Interviewer: Which surface does this minibinder cover on its target, a CheY-like chemotaxis protein from Alphaproteobacteria?

The target sequence is: MIGHDGEGPALNASPSVLVVEDEAVIRGMLAFWFEDEGFDVHEADSADQAVALFEAGLSVQSVVTDVRMPGQLDGLGLAAWMREHRPDVPIVITSGHVVASEATTINPAVVAVITKPYRPSEVAACIPGHFGTSIDVGEV

The starting binder is: QLEELRRLKRRLLNELRIFRARMRRRRREGGESEETEEEEEELRRSKIIVEELFFKYQRVSIEIEEEEAAAAAAQ

Predicted complex (target, then binder):
Amino acid sequence: MIGHDGEGPALNASPSVLVVEDEAVIRGMLAFWFEDEGFDVHEADSADQAVALFEAGLSVQSVVTDVRMPGQLDGLGLAAWMREHRPDVPIVITSGHVVASEATTINPAVVAVITKPYRPSEVAACIPGHFGTSIDVGEV
Amino acid sequence: QLEELRRLKRRLLNELRIFRARMRRRRREGGESEETEEEEEELRRSKIIVEELFFKYQRVSIEIEEEEAAAAAAQ
Repeated sequence: MIGHDGEGPALNASPSVLVVEDEAVIRGMLAFWFEDEGFDVHEADSADQAVALFEAGLSVQSVVTDVRMPGQLDGLGLAAWMREHRPDVPIVITSGHVVASEATTINPAVVAVITKPYRPSEVAACIPGHFGTSIDVGEV
Repeated sequence: QLEELRRLKRRLLNELRIFRARMRRRRREGGESEETEEEEEELRRSKIIVEELFFKYQRVSIEIEEEEAAAAAAQ
């Protein structure tokens, strides 16, 4: 195999994110924003659906999840599950009232906790690796 | 008060749904042709507006939750 990488950038060039949010308008706005920024976006309407997607073989580079969602798991439960089954996947939590230290204690792959109300641009800025050049957080 | 907030939330929800539907249609059509500088600027302005609508939608949702909690505690 000769290096025919002319089409793509570096390895892992498909920036992918799973958005886990039960409210369709919030989920849709995040998905739109991330798609417009070049992400391959997957959606789940609950933590339970997110787990089902992972068990079915979903592979994503990051997760953005709300905390309060109906179902068996909430977003912190999803984070706990990911600690055991997808420990390498960074998590951004969006929440009305979760303390960052609590979230990182549950799963150290939680890289940010963003309180509502937020802007989709603020969430995108917290996703590591996909915006490696813009993670240089000097607001460049 | 609470009813006014719920009416406002519904209006904001409708505006966000309309925006999203418009952008999905535009993306499908844009894939068939190159966008002009005017179209790109329109999208940029639209994104600024919708980001503020989305922020406001969330804030109103929080205010409703706070009002509902206050009402429940007073009973």

Designer: Two binder helices lie across a hydrophobic patch formed by target Val25, Ile26, Met29, Phe32 and Trp33, with acidic residues at its edges, and across the neighboring stretch from Lys116 to Ser121. All structures here come from models, and the binding effects are predicted from them, not measured.

Interviewer: The starting binder is our incumbent, the design to beat. What does serine in place of its Glu51 do?

Designer: Glu51, on the second helix, touches target Trp33, Arg119 and Pro120 and hydrogen bonds to Ser121. The mutant is predicted to bind worse. Serine keeps only Trp33, probably because it is too short to span the site in this pose.

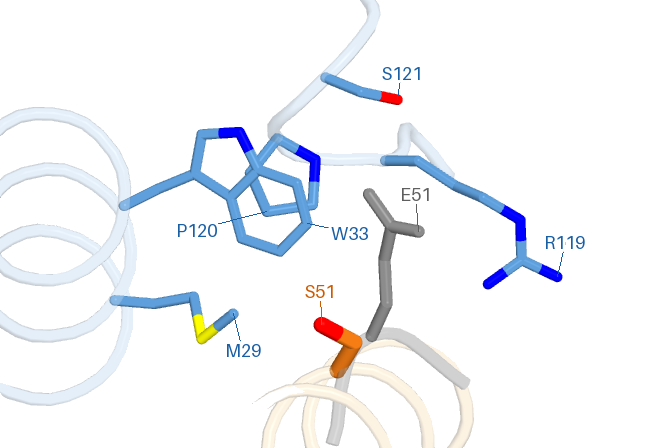
Serine (orange) in place of Glu51 (gray), with target Trp33, Arg119, Pro120 and Ser121 in blue. Each close-up shows one of several predicted models, with close polar atoms joined by dashes; the description keeps to bonds found in a majority of the models.

Interviewer: And valine in place of Leu16, arginine in place of Phe19, proline in place of Arg27 and histidine in place of Glu51?

Designer: On the first helix, Leu16 and Phe19 together cover target Val25, Met29 and Phe32, while Arg27 meets Phe32 and pairs with Glu35. Predicted affinity is far lower. Valine only grazes Met29, arginine and proline make no lasting contact, and histidine loses Arg119 and Ser121. Lost packing and a helix strained by proline could both contribute.

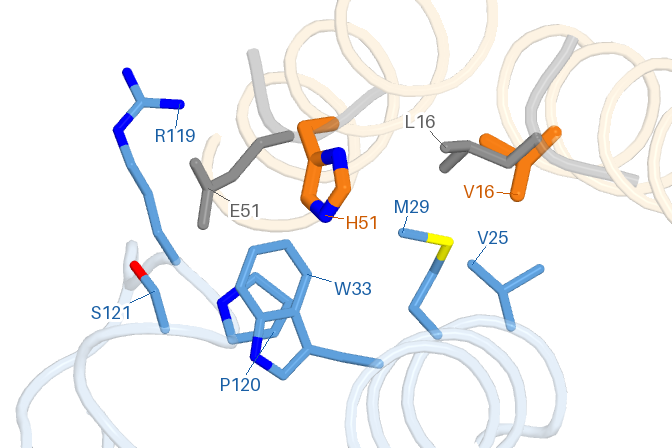
Histidine in place of Glu51 and valine in place of Leu16, with target Val25, Met29, Trp33 and Pro120.

Interviewer: What about aspartate in place of Glu51?

Designer: This shortens the acid that reaches target Ser121, and predicted affinity is about the same. Aspartate keeps the hydrogen bonds and still touches Trp33 and Arg119, which may suffice without Pro120. The incumbent stays, as it does after any tie.

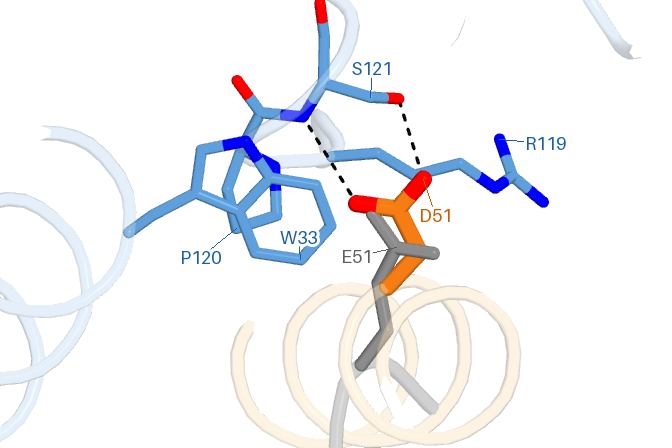
Aspartate in place of Glu51, with target Trp33, Arg119 and Ser121.

Interviewer: Next door, aspartate in place of Glu52?

Designer: Glu52 forms a salt bridge with target Arg119. The substitution is computed to be neutral. The bridge persists, so either length of acid seems able to reach the flexible arginine.

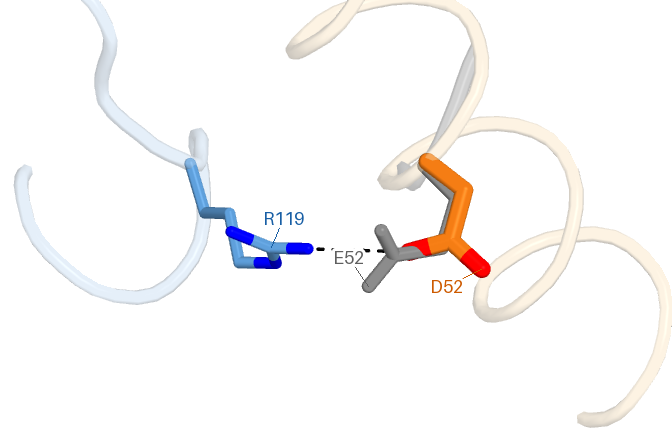
Aspartate in place of Glu52, with target Arg119.

Interviewer: Take histidine in place of Arg20, tyrosine in place of Arg27, alanine in place of Glu52 and glutamate in place of Ile62.

Designer: Arg20 rests on target Gly28 and Ile62 on Lys116, while Arg27 and Glu52 pair with Glu35 and Arg119. The modelled interface deteriorates. Histidine still meets Gly28, but those salt bridges vanish and glutamate merely skims the Lys116 area. Any of these losses might be responsible.

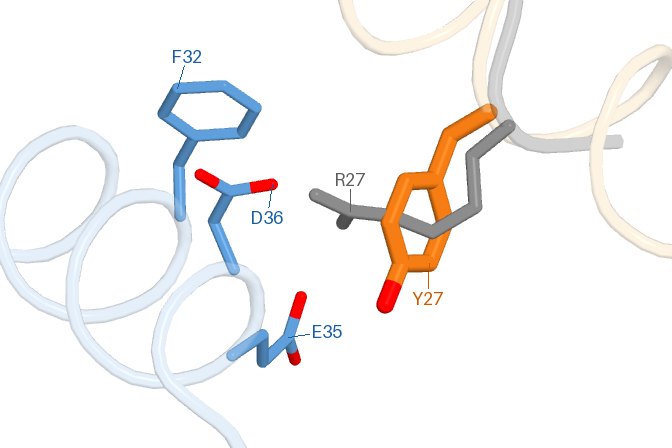
Tyrosine in place of Arg27, with target Phe32, Glu35 and Asp36.

Interviewer: How does valine in place of Phe55 fare?

Designer: That second-helix ring lies along target Pro117, Tyr118 and Arg119. Predicted binding hardly changes. Valine retains Pro117 and Arg119, suggesting that an aromatic ring is optional here.

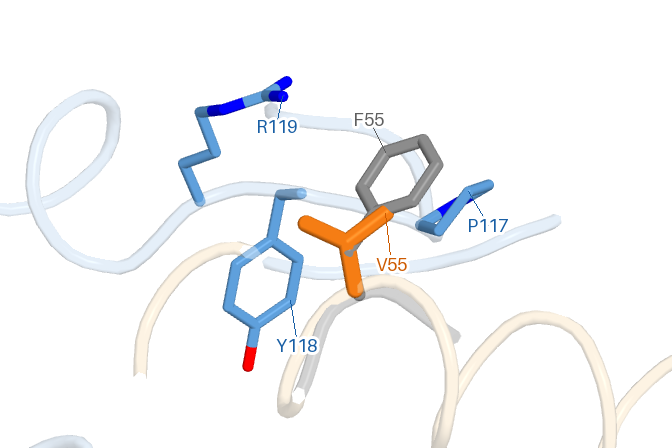
Valine in place of Phe55, with target Pro117, Tyr118 and Arg119.

Interviewer: And glutamine in place of Met23?

Designer: Met23 reaches from the first helix to target Phe32. The substitution is computed to be unfavorable. Glutamine hydrogen bonds to target Asp36 instead, and binder Arg27 lets go of Phe32 and Glu35. The polar bond apparently cannot repay those losses.

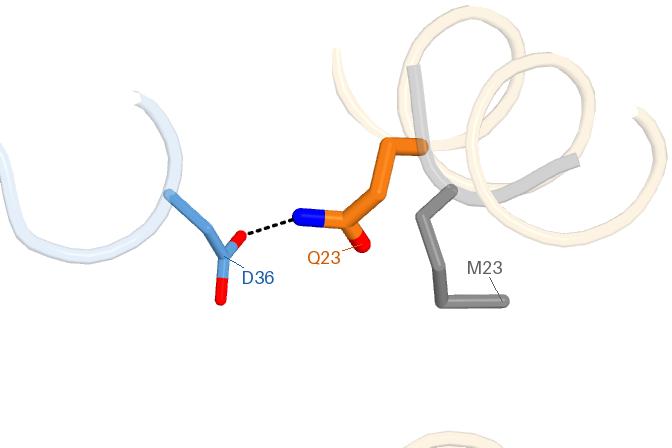
Glutamine in place of Met23, with target Asp36 and the old binder laid onto the new pose.

Interviewer: What of aspartate in place of Arg27, valine in place of Leu43, leucine in place of Lys47 and lysine in place of Glu51?

Designer: Arg27 and Glu51 hold target Glu35 and Ser121. On the second helix, Leu43 brushes Phe32 and Asp36, while Lys47 lies against Phe32 and Trp33 and pairs with Asp36. This mutant is predicted to bind far worse. The binder shifts, with leucine on target Trp33 and Ile135, lysine on Trp33 alone, and aspartate and valine disengaged. The charge reversals plausibly contribute, putting acid near Glu35 and base near Arg119.

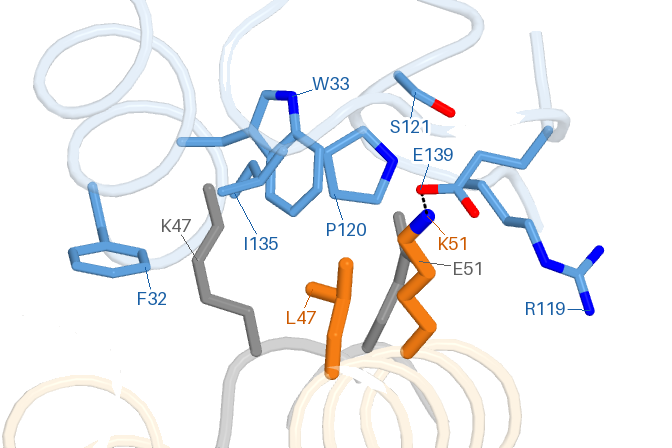
Lysine in place of Glu51 and leucine in place of Lys47, with target Trp33, Arg119 and Ile135.

Interviewer: Consider arginine in place of Lys9, lysine in place of both Leu13 and Leu16, and arginine in place of Phe54.

Designer: Lys9 has no regular partner, but the leucines cover target Val25, and Phe54 nestles among Ile26, Met29, Tyr118 and Pro120. Predicted affinity is much lower. The mutant cannot be placed reliably, so its contacts are unknown. I suspect the cost of bringing charges onto a hydrophobic surface.

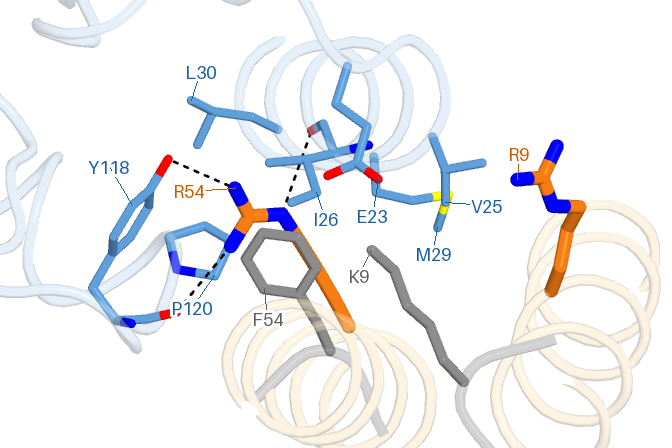
Arginine in place of both Phe54 and Lys9, with target Glu23, Ile26, Met29 and Tyr118.

Interviewer: And methionine in place of Leu16, valine in place of both Met23 and Phe55, and tryptophan in place of Phe54?

Designer: The originals cover target Val25, Ile26, Met29, Phe32 and Pro117 through Pro120. The modelled interface deteriorates sharply. Tryptophan keeps the old ring's partners and bonds to the Tyr118 backbone, but methionine trades Val25 for Gly28, and the valines give up Phe32 and Tyr118. Binder Arg27 also loses its salt bridge. Shape probably matters as well as hydrophobicity, though no single substitution can be blamed.

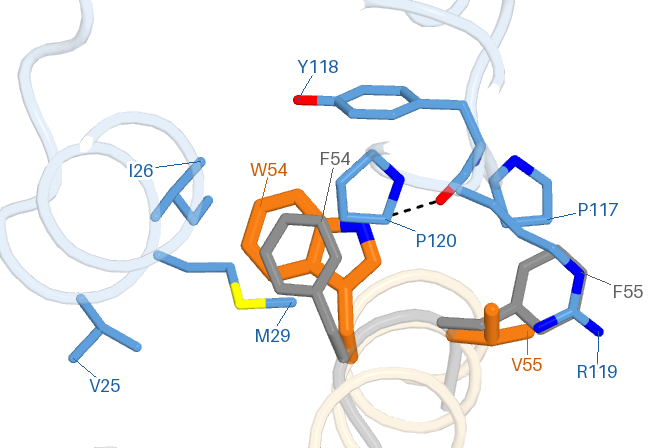
Tryptophan in place of Phe54 and valine in place of Phe55, with target Ile26, Met29, Tyr118 and Arg119.

Interviewer: How about lysine in place of Arg27, glutamine in place of Glu52, phenylalanine in place of Tyr57 and asparagine in place of Arg59?

Designer: The first two bridge to target Glu35 and Arg119. Tyr57 bonds to Glu23 and touches Val25, and Arg59 grazes Pro117. Predicted affinity stays roughly level. Those bridges and the tyrosine's bond disappear, as does binder Glu51's bonding to Ser121, but phenylalanine keeps the packing and asparagine meets Pro117. A new bridge from binder Lys9 to target Glu23 may compensate.

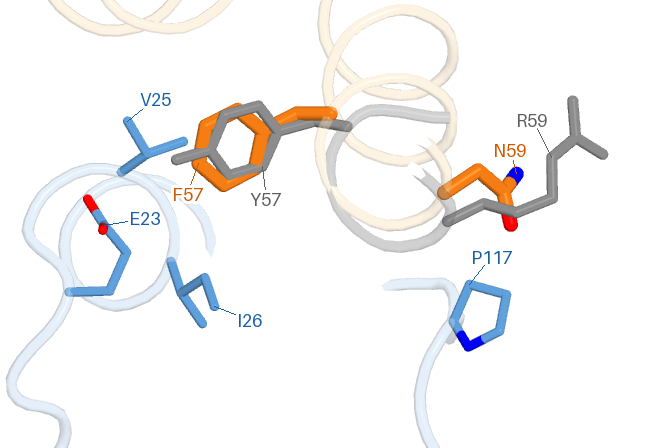
Phenylalanine in place of Tyr57 and asparagine in place of Arg59, with target Glu23, Val25 and Pro117.

Interviewer: What happens with glutamine in place of Arg20?

Designer: Arg20, on the first helix, touches just target Gly28. The mutant is predicted to bind better and becomes the incumbent. Glutamine keeps Gly28, adds Met29 and hydrogen bonds to the Val25 backbone. Glycine leaves nearby backbone accessible, which likely suits a shorter side chain ending in an amide.

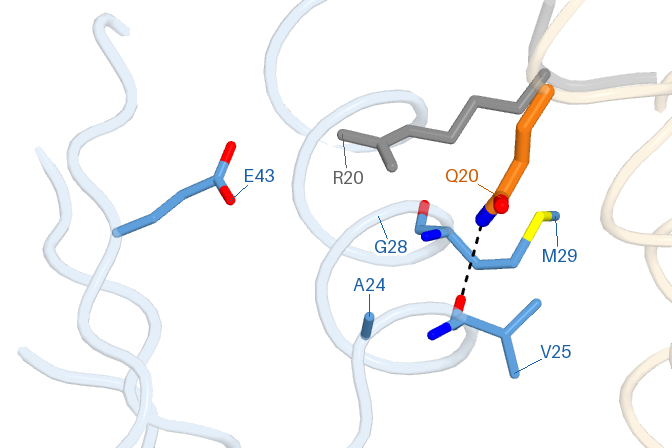
Glutamine in place of Arg20, with target Val25, Gly28 and Met29.

Interviewer: With Gln20 carried forward, what about isoleucine in place of Glu51?

Designer: Glu51 still spans target Trp33 and Arg119 through Ser121. The computed effect is negligible. Isoleucine forfeits the Ser121 bonds but lies against Trp33, Arg119 and Pro120, so nonpolar packing can apparently stand in for them.

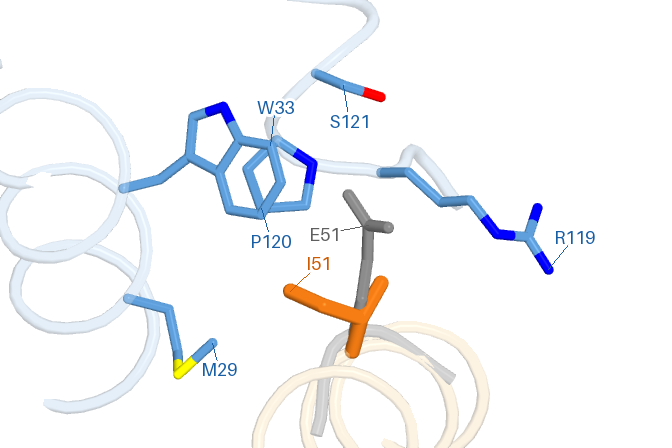
Isoleucine in place of Glu51, with target Trp33, Arg119 and Pro120.

Interviewer: And methionine in place of Lys47?

Designer: Lys47 contacts target Phe32 and Trp33 and pairs with Asp36. This mutant is predicted to bind about as well as the incumbent. Methionine touches the same residues without a charge, hinting that lysine's hydrocarbon stem does much of the work.

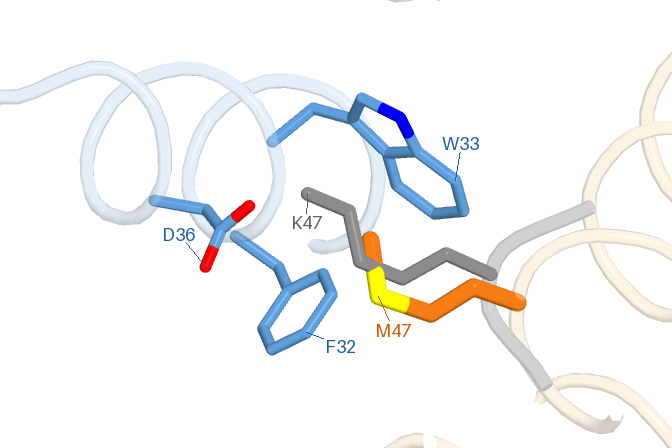
Methionine in place of Lys47, with target Phe32, Trp33 and Asp36.

Interviewer: What does aspartate in place of Glu51 do in this background?

Designer: Glutamate's partners remain target Trp33, Arg119, Pro120 and Ser121. Again, predicted affinity is essentially unchanged. Aspartate drops only Pro120, and the preserved hydrogen bonds probably help.

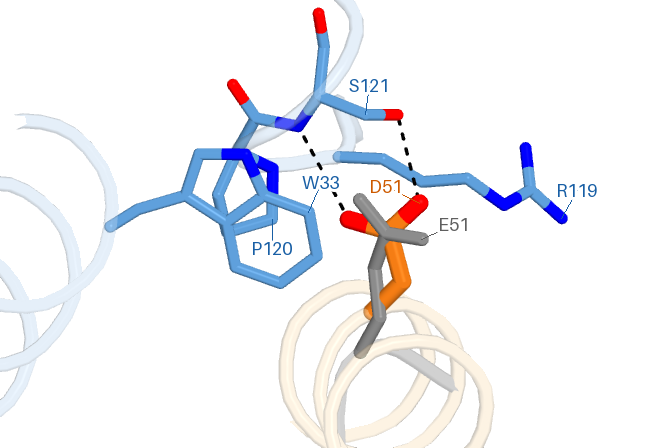
Aspartate in place of Glu51, with target Trp33, Arg119, Pro120 and Ser121.

Interviewer: Take glutamine in place of Leu13, aspartate in place of Glu52, tyrosine in place of Phe54 and histidine in place of Phe55.

Designer: Leu13 touches target Val25, Glu52 pairs with Arg119, Phe54 sits between Met29 and Tyr118, and Phe55 follows the Pro117 loop. The modelled interface improves, and all four substitutions join the incumbent. Each keeps its partners, while tyrosine adds Arg119 and a hydrogen bond to Tyr118. Binder Leu16, Arg17 and Tyr57 gain packing too. The new hydroxyl is a plausible contributor, but no mutant isolates it.

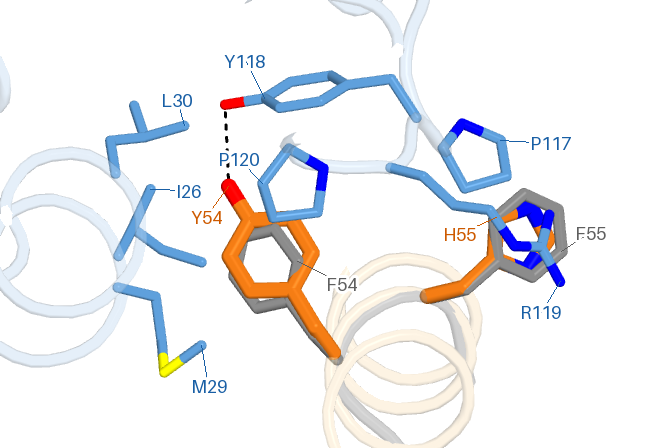
Tyrosine in place of Phe54 and histidine in place of Phe55, with target Met29, Pro117, Tyr118 and Arg119.

Interviewer: On that incumbent, serine in place of Glu51?

Designer: Glu51 again touches target Trp33, Arg119 and Pro120 and bonds to Ser121. This time the substitution is computed to be neutral. Serine keeps Trp33 and now hydrogen bonds to Arg119, which may explain why it escapes the earlier penalty.

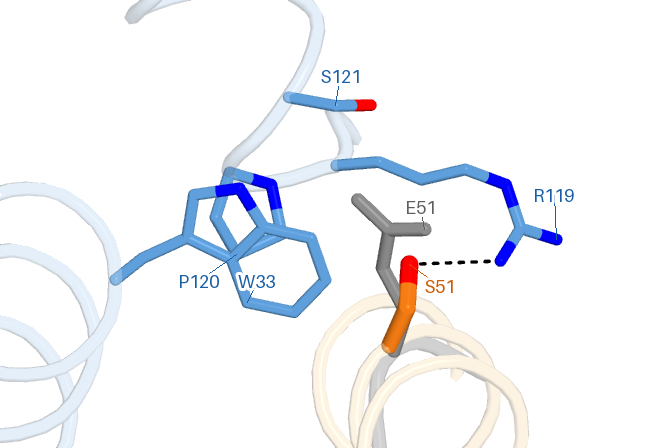
Serine in place of Glu51, with target Trp33, Arg119 and Ser121.

Interviewer: And leucine in place of Ser61?

Designer: Ser61, on the second helix, has no persistent target contact. Predicted affinity is far lower. Leucine presses on target Glu23, and binder Gln13, Leu16 and Arg17 all leave Val25, although other contacts form with Val25 and Phe32. Greasy bulk beside an acid may disturb how the first helix sits.

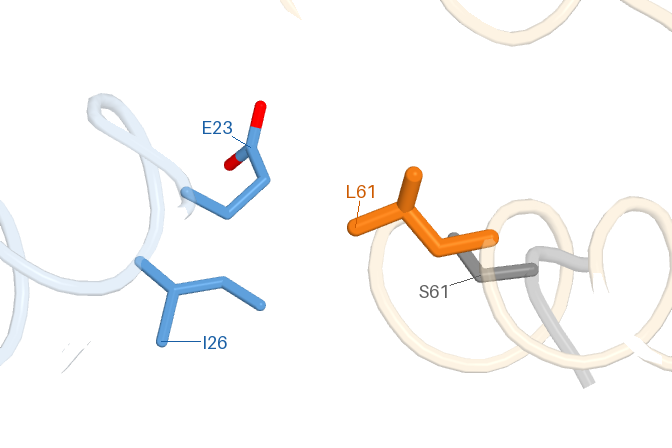
Leucine in place of Ser61, with target Glu23 and Ile26.

Interviewer: Which design comes out best overall?

Designer: The one carrying Gln13, Gln20, Asp52, Tyr54 and His55. It is predicted to bind better than the start, with a confidently modelled interface.

Its sequence is: QLEELRRLKRRLQNELRIFQARMRRRRREGGESEETEEEEEELRRSKIIVEDLYHKYQRVSIEIEEEEAAAAAAQ

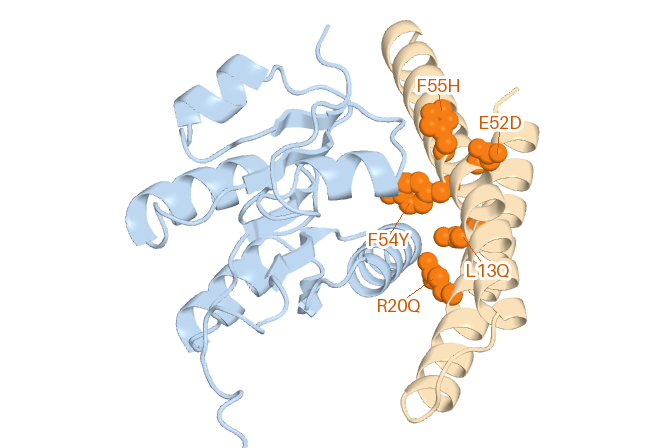
The whole final complex, with the target pale blue, the binder pale orange and the side chains that differ from the start as orange spheres.

Interviewer: So what does this target want from a binder?

Designer: The predictions favor hydrophobic side chains at binder positions 16, 19, 23 and 50, covering target Val25, Met29 and Phe32, although only position 23 is probed alone. They favor glutamine at 20, reaching the target backbone, and phenylalanine or tyrosine at 54, between the target helix and the Tyr118 loop. Binder Tyr57, Gln58 and Ile62 extend the interface to target Glu23 and that loop.

At position 51, every tolerated residue touches both target Trp33 and Arg119, whether it is acidic, polar or nonpolar. Position 47 accepts lysine or methionine, 52 either acid, and 55 something smaller than phenylalanine.

The predictions argue against glutamine at 23 and leucine at 61. Less certainly, since the evidence comes from combined substitutions, they also discourage charges on the hydrophobic face and charge reversals beside target Glu35 and Arg119.